The target, a flavin reductase, has this sequence: MHNGAQQAGEKRGVAVVSNLESRDYRDAMSHVAGAVHVVATSDATVRSGFTATAVASVSDRPPTLVVCANADSATTRAILETGIFSVNALAFDDAMLAEIFAGRTELSGDDRFAEGRWDTLETGAPVLSDALVAFDCRLQQSPLVATHHLLVGEVRAVRYGLRRRALVYRERAFMGL

The starting design, a minibinder of 75 residues, reads: SDDADSQFGIFEDFDPNDDDNTRPAKSLLRLYLNDGIPYAEIERTARRFLRESKHPIVKAVYRRVLEALKEEMAK

Structure prediction before any mutation:
Amino acid sequence: MHNGAQQAGEKRGVAVVSNLESRDYRDAMSHVAGAVHVVATSDATVRSGFTATAVASVSDRPPTLVVCANADSATTRAILETGIFSVNALAFDDAMLAEIFAGRTELSGDDRFAEGRWDTLETGAPVLSDALVAFDCRLQQSPLVATHHLLVGEVRAVRYGLRRRALVYRERAFMGL
Amino acid sequence: SDDADSQFGIFEDFDPNDDDNTRPAKSLLRLYLNDGIPYAEIERTARRFLRESKHPIVKAVYRRVLEALKEEMAK
Repeated sequence: MHNGAQQAGEKRGVAVVSNLESRDYRDAMSHVAGAVHVVATSDATVRSGFTATAVASVSDRPPTLVVCANADSATTRAILETGIFSVNALAFDDAMLAEIFAGRTELSGDDRFAEGRWDTLETGAPVLSDALVAFDCRLQQSPLVATHHLLVGEVRAVRYGLRRRALVYRERAFMGL
Repeated sequence: SDDADSQFGIFEDFDPNDDDNTRPAKSLLRLYLNDGIPYAEIERTARRFLRESKHPIVKAVYRRVLEALKEEMAK
């Protein structure tokens, strides 16, 4: 047994966790880098949105994506009601916007939209003008899985912003890529 | 703030002694320092937000960034 090689009593860089508690799962997921987005909707009265990393493409025929959204979120309930949402990929320079929409400030509801510039494309969802890329979506399905809705959206329009480095989240910290 | 609005899927390591403005300020400063942005450029960015942001909460966050930067520079 010695330090530079595999030791009989210790396997560096290899750890197995069983009987997972929520903290164990969150710790494991923190190792997975995720692109940072703002997901937004609007009704006749107010805009609402949240910061998310759980976004994936589902298909390109038709153009379809999924957002995993906490069922207890006011924005999730708003999306279920409005049937529309935008997905706005954030740049490095949008970290303050990411903090606002993550609920890391006292800003809530429509007040979060005081930062950034927002317009609309096809559905009426608020779209970030300077996102790296923005997807304007109609909700197609929203199955509840454990604590989250899988918000499956058909992409109705896409807008590209200026090329900039992406904002990424990993090990509980924002990073530029 | 309600962390249920965040879809990060994880909670940050939270210092219960931080006020609401300190947590995002520490996050922003860590982002800038880890990216290797010079102290002078971080200061210019924070001061621009202090001049230009429409919301006093955003200004308060960037004021805390300047305070945290000053502490970092004293190390």

In the starting complex, the binder's N-terminal loop lies across target Thr51, Tyr169 and Phe174. Its first and third helices cover a largely hydrophobic surface that includes target Phe92, Met96 and Leu107, with charged target residues such as Glu99, Arg104 and Glu115 nearby. Every structure and outcome here is computed, and none has been tested by experiment.

Each variant is compared with the parent sequence, meaning the best design so far. Residues belong to the binder unless marked as the target's.

Can you estimate whether Lys54→Arg with Val61→Phe improves, impairs or maintains binding?

Result: It is predicted to impair binding severely, and the parent stays. Loop residue Lys54 has no lasting contact with the target, while Val61, in helix 3, rests against target Met96. The variant cannot be placed reliably on the target. A phenyl ring may be too large for the valine's space, but the two mutations are not tested separately.

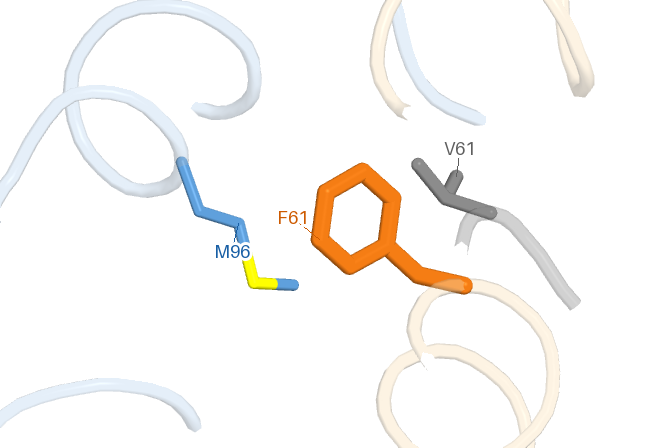
Val61→Phe beside target Met96, with the old side chain in gray, the new one in orange and the target's residues in blue. Here and below, any dashes link polar atoms that lie close in one sampled model; only those that persist from model to model count as bonds in the text.

Could you say whether the binder attaches better after Asp35→Gln?

Result: No, it is expected to attach about as before, so Asp35 remains. This helix 1 aspartate touches target Phe92 and forms a salt bridge with target Arg165. Neutral glutamine gives up the bridge, keeps the ring contact and reaches target Gly176, suggesting that the charge pair is dispensable.

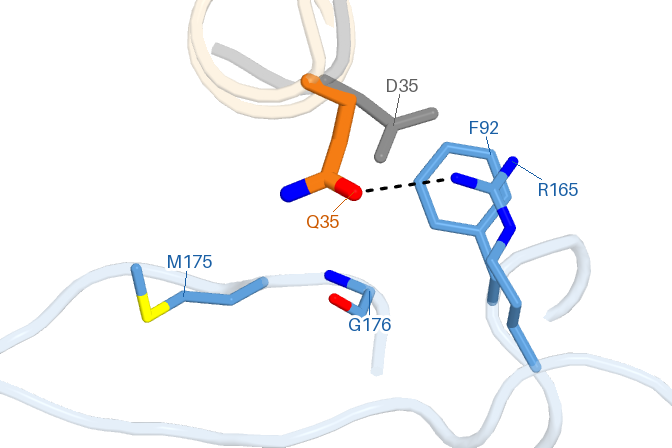
Asp35→Gln with target Phe92, Arg165, Met175 and Gly176.

Does Phe8→Val with Phe11→Ile compromise binding relative to the parent sequence?

Result: No, predicted binding matches the parent's, and neither mutation is kept. In the N-terminal loop, Phe8 nestles among target Thr51, Thr53, Ala102, Tyr169 and Phe174, and Phe11 meets target Arg26. Neither smaller replacement holds a steady contact, and Arg30 leaves target Ala173. The contacts do not explain why these losses cost so little.

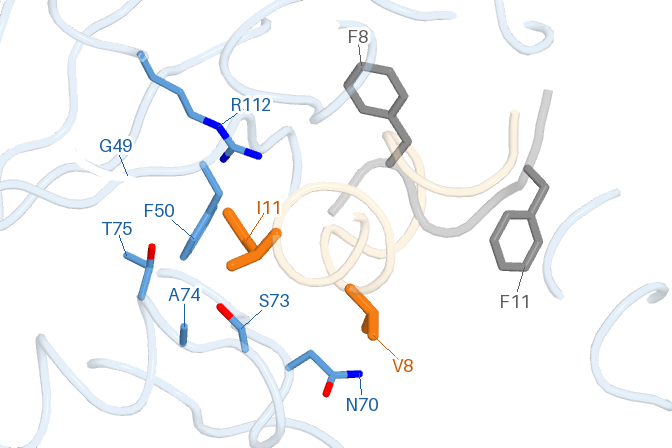
Phe8→Val and Phe11→Ile, with the old binder laid onto the new pose, near target Phe50, Asn70, Ser73 and Arg112.

Should we prioritize Phe8→Leu when choosing which binders to make?

Result: Yes, predicted binding rises, and this variant becomes the parent sequence. Leucine is still hydrophobic, but in place of the ring's broad packing it only grazes target Tyr25 and Thr53. The gain has no evident source in these contacts.

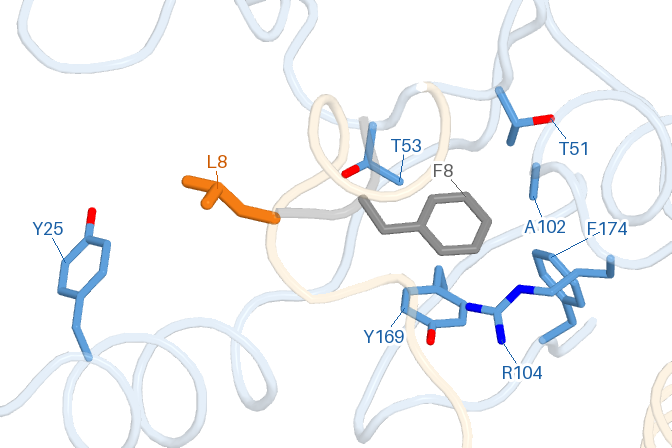
Phe8→Leu among target Tyr25, Thr51, Thr53, Tyr169 and Phe174.

Does Phe11→Pro with Pro24→Val make this a better binder?

Result: Yes, in the prediction it does, and both mutations carry forward. Position 11 trades a backbone hydrogen bond to target Tyr169 for packing against target Arg104. In helix 1, Val24 keeps the proline's contact with target Glu99 and adds target Met96 and Arg104. The backbones of Leu8 and Gly9 now bond to target Tyr169 and Arg104, respectively, while Ile10 leaves target Tyr169 and Asp20 no longer sits near the like charge of target Glu106. Proline may serve better stiffening the loop than sitting in the helix, though neither mutation can be credited alone.

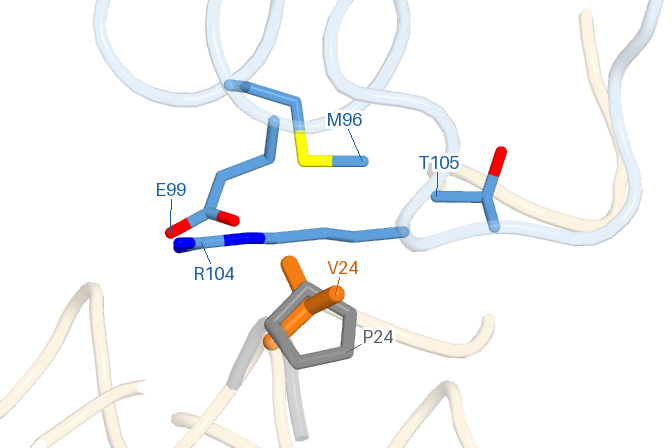
Pro24→Val with target Met96, Glu99, Arg104 and Thr105.

Would you expect Ala4→Val with Leu8→Met to improve, impair or maintain binding?

Result: It is predicted to maintain binding, and the parent stands. In the loop, Val4 gains a contact with target Ala102. Met8 lies against target Thr51, Tyr169 and Phe174, as Leu8 does in the parent, but lacks its backbone hydrogen bond. Elsewhere, Phe49 meets target Asp93. These small changes may offset one another.

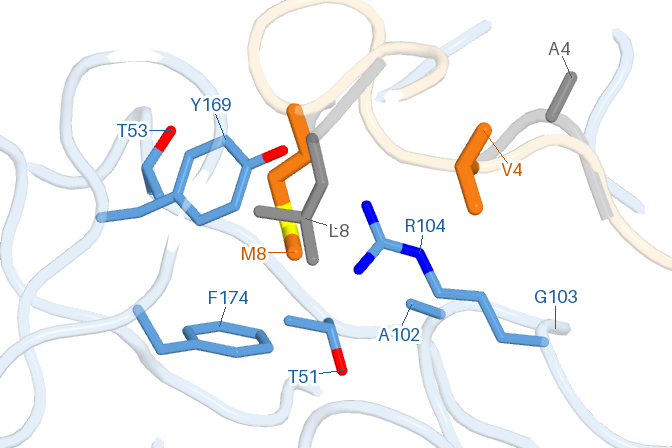
Leu8→Met and Ala4→Val with target Thr51, Ala102, Tyr169 and Phe174.

After Asp5→Asn and Leu31→Val, would you say the binder attaches better?

Result: No, it is expected to attach less well, and both are dropped. Leu31, in helix 1, touches target Phe92, Phe174 and Met175, and the shorter valine misses the methionine. Loop position 5 goes from brushing target Thr51 to resting on target Ala52. The binder shifts, and the backbone bond to target Tyr169 passes from Leu8 to Gly9. Thinner hydrophobic packing at position 31 is a plausible cause, but Asn5 may contribute.

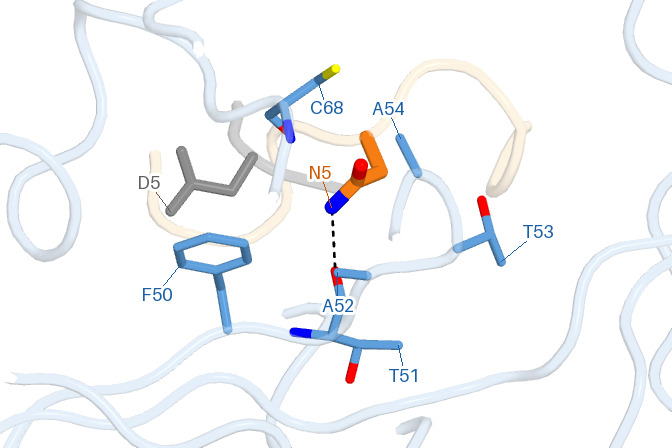
Asp5→Asn, with the old binder laid onto the new pose, beside target Phe50, Thr51 and Ala52.

Does Ser53→Ala compromise binding relative to the parent sequence?

Result: No, it is a predicted improvement and joins the parent. This loop serine hydrogen-bonds to target Glu115, which alanine only skims. Neighbouring Lys54, however, now bonds through its backbone to target Glu115 and also to the backbone of target Gly116, while Phe49 meets target Asp93. Removing the hydroxyl may let the loop settle more favorably.

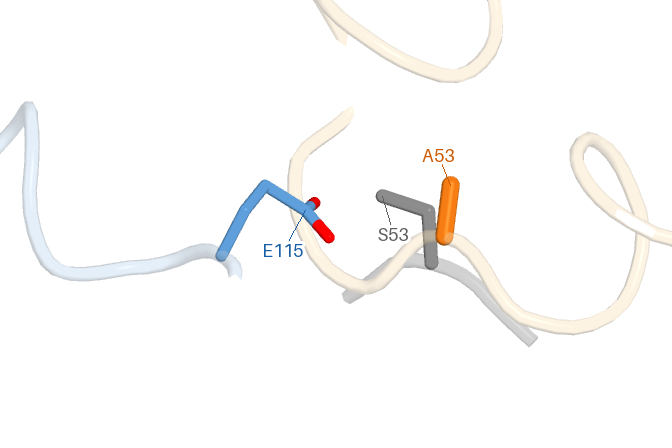
Ser53→Ala beside target Glu115.

Should His55→Asn with Tyr62→Gly be a priority to make?

Result: No, predicted binding falls sharply, and the parent is retained. Loop residue His55 touches target Leu107 and Ala114 and bonds through its backbone to target Glu115. Asparagine keeps only the leucine contact. In helix 3, glycine removes the packing of Tyr62 against target Met96 and probably loosens the helix. Lys54 loses its backbone bond, and Ala4 and Phe49 lose contacts, although Asp5 gains target Phe50 and Ser73. Either mutation could be responsible.

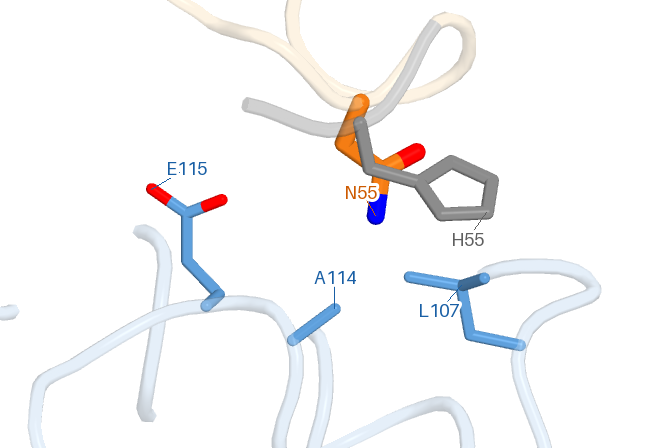
His55→Asn with target Leu107, Ala114 and Glu115.

Do Asp20→Ala and Leu28→Trp together make a better binder?

Result: Yes, as modelled, and both helix 1 mutations are kept. In this parent, Asp20 again lies near negatively charged target Glu106, whereas neutral Ala20 just brushes target Arg104. Trp28 touches target Ala95 and Met96 more lightly than leucine does. Ala4 loses its packing, and Leu8 and Lys54 give up hydrogen bonds to target Tyr169 and Gly116, respectively. Relief of charge repulsion could explain the gain, but no variant isolates it.

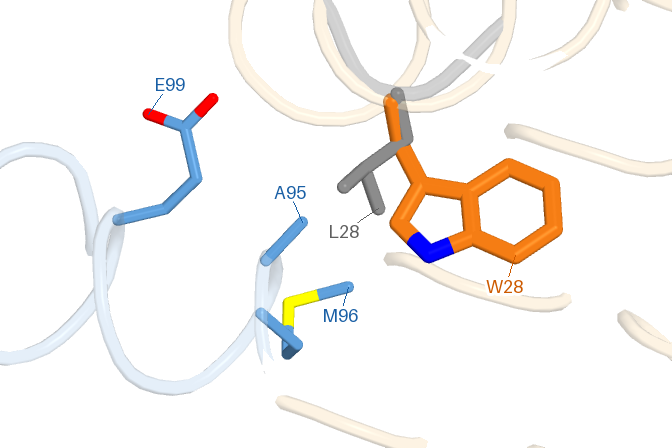
Leu28→Trp with target Ala95, Met96 and Glu99.

What is your estimate for His55→Met: does it improve, impair or maintain binding?

Result: It is expected to maintain binding, so His55 stays. Methionine preserves the contacts with target Leu107 and Ala114 and the backbone bond to target Glu115, and also leans on that glutamate. The imidazole ring itself appears unnecessary.

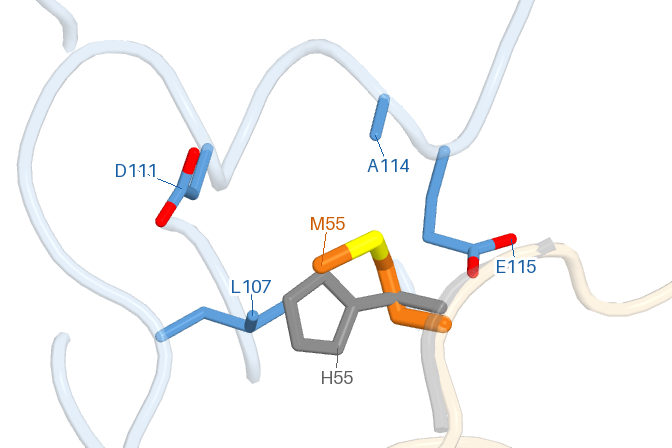
His55→Met with target Leu107, Asp111, Ala114 and Glu115.

Could you say whether Ala40→Gly helps the binder attach?

Result: No, it is predicted to attach about as before, and Ala40 remains. This helix 2 position makes no lasting contact with the target in either form, which fits the lack of effect.

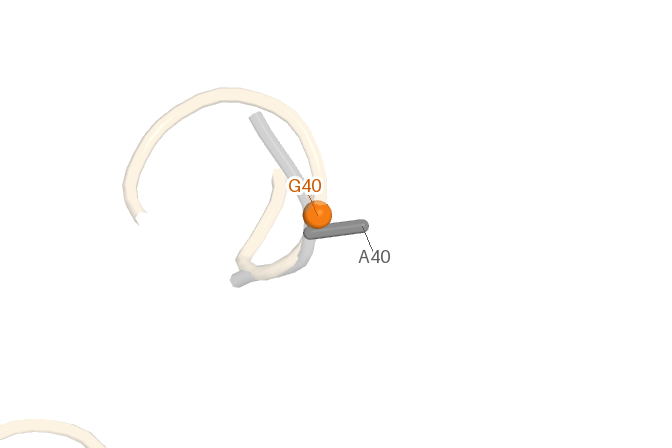
Ala40→Gly, with no target residue close enough to be drawn.

Does the reversal Leu8→Phe compromise binding relative to the current parent?

Result: No, computed binding is about equal, and Leu8 stays. Both side chains contact target Thr51, Ala102, Tyr169 and Phe174. Phenylalanine adds target Thr53 and exchanges packing against target Arg104 for a backbone bond. As the binder shifts, Gln7 and Ser27 gain hydrogen bonds and Phe49 leaves target Asp93. Leucine's earlier advantage seems to depend on the surrounding sequence.

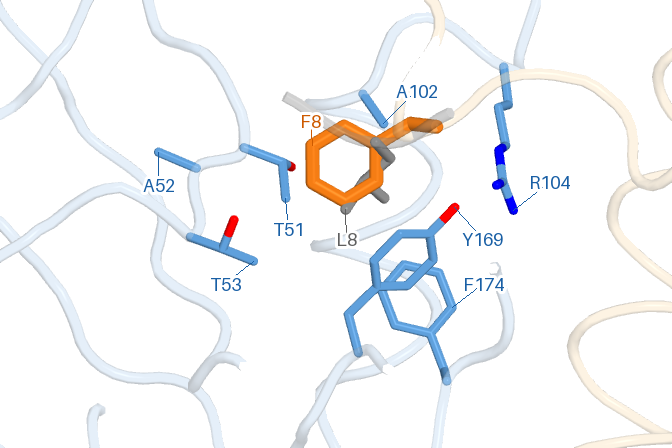
Leu8→Phe among target Thr51, Thr53, Arg104, Tyr169 and Phe174.

Should we give priority to Glu12→Asp with Phe49→Lys?

Result: There is no particular reason to, since predicted binding is unchanged, and the parent stands. Either acid at loop position 12 pairs with target Arg172. In helix 2, Lys49 replaces packing against target Asp93 with a salt bridge and a hydrogen bond to its backbone, and Arg48 pairs with it too. Trp28 gains packing against target Met96 as Val58 loses it. The new charge pairs may only repay the cost of shedding water.

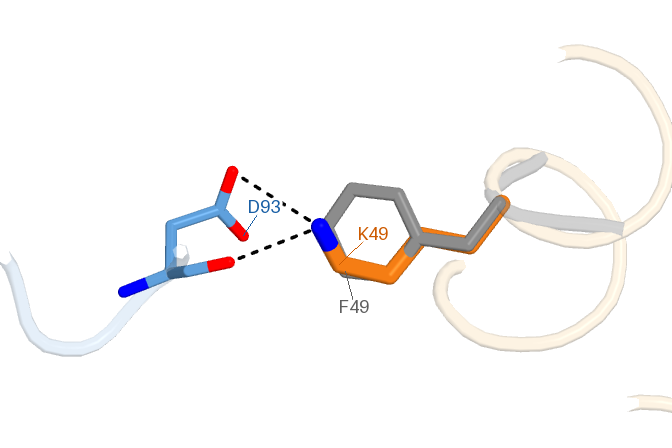
Phe49→Lys beside target Asp93.

Does Val58→His make this a better binder?

Result: No, it is predicted to be a much worse one, and Val58 stays. This helix 3 valine sits against target Met96 and Glu115. Histidine leaves the methionine, reaches target Ile100 and Leu107, and hydrogen-bonds to target Glu115. Meanwhile, Phe49 parts from target Asp93 and Ile57 from target Glu106. A larger, polar ring probably fits poorly here despite its new bond.

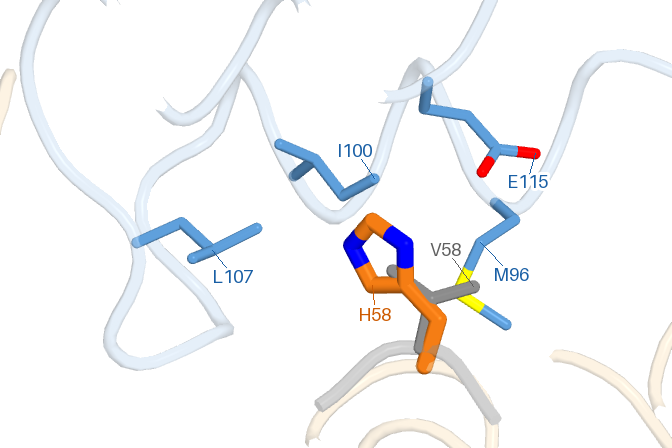
Val58→His with target Met96, Ile100, Leu107 and Glu115.

The best design overall carries Phe8→Leu, Phe11→Pro, Asp20→Ala, Pro24→Val, Leu28→Trp and Ser53→Ala. It is predicted to bind far better than the start, with a confidently modelled interface.

Its sequence is: SDDADSQLGIPEDFDPNDDANTRVAKSWLRLYLNDGIPYAEIERTARRFLREAKHPIVKAVYRRVLEALKEEMAK

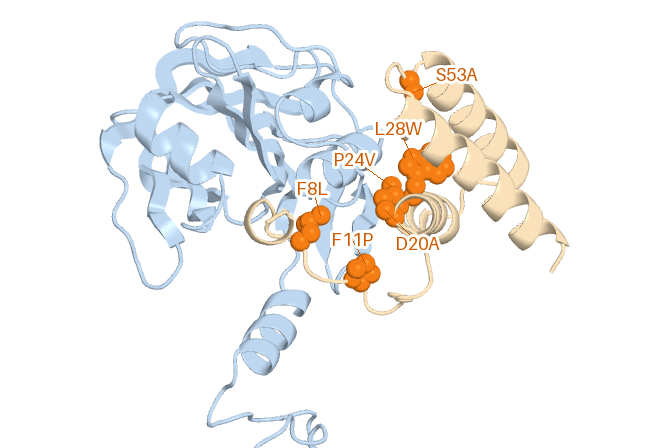
The whole final complex, with the target in pale blue, the binder in pale orange and the side chains that differ from the start as orange spheres.

What, then, does this target want from a binder? The predictions favor close hydrophobic cover of target Met96, supplied by compact valines at 24, 58 and 61 and the ring of Tyr62, along with a leucine at 31 that spans target Phe92, Phe174 and Met175. Near target Glu115 they favor alanine at 53 and backbone hydrogen bonds, with histidine or methionine at 55 against target Leu107. In the N-terminal loop, Pro11 meets target Arg104, and leucine, methionine or phenylalanine at 8 can cover target Tyr169 and Phe174.

Salt bridges from positions 35 and 49 appear to matter little. The clearest thing to avoid is histidine at 58. With less certainty, because these mutations come in pairs, the predictions also argue against a bulky ring at 61, glycine at 62, shorter side chains at 31 and 55, and a negative charge at 20 beside target Glu106.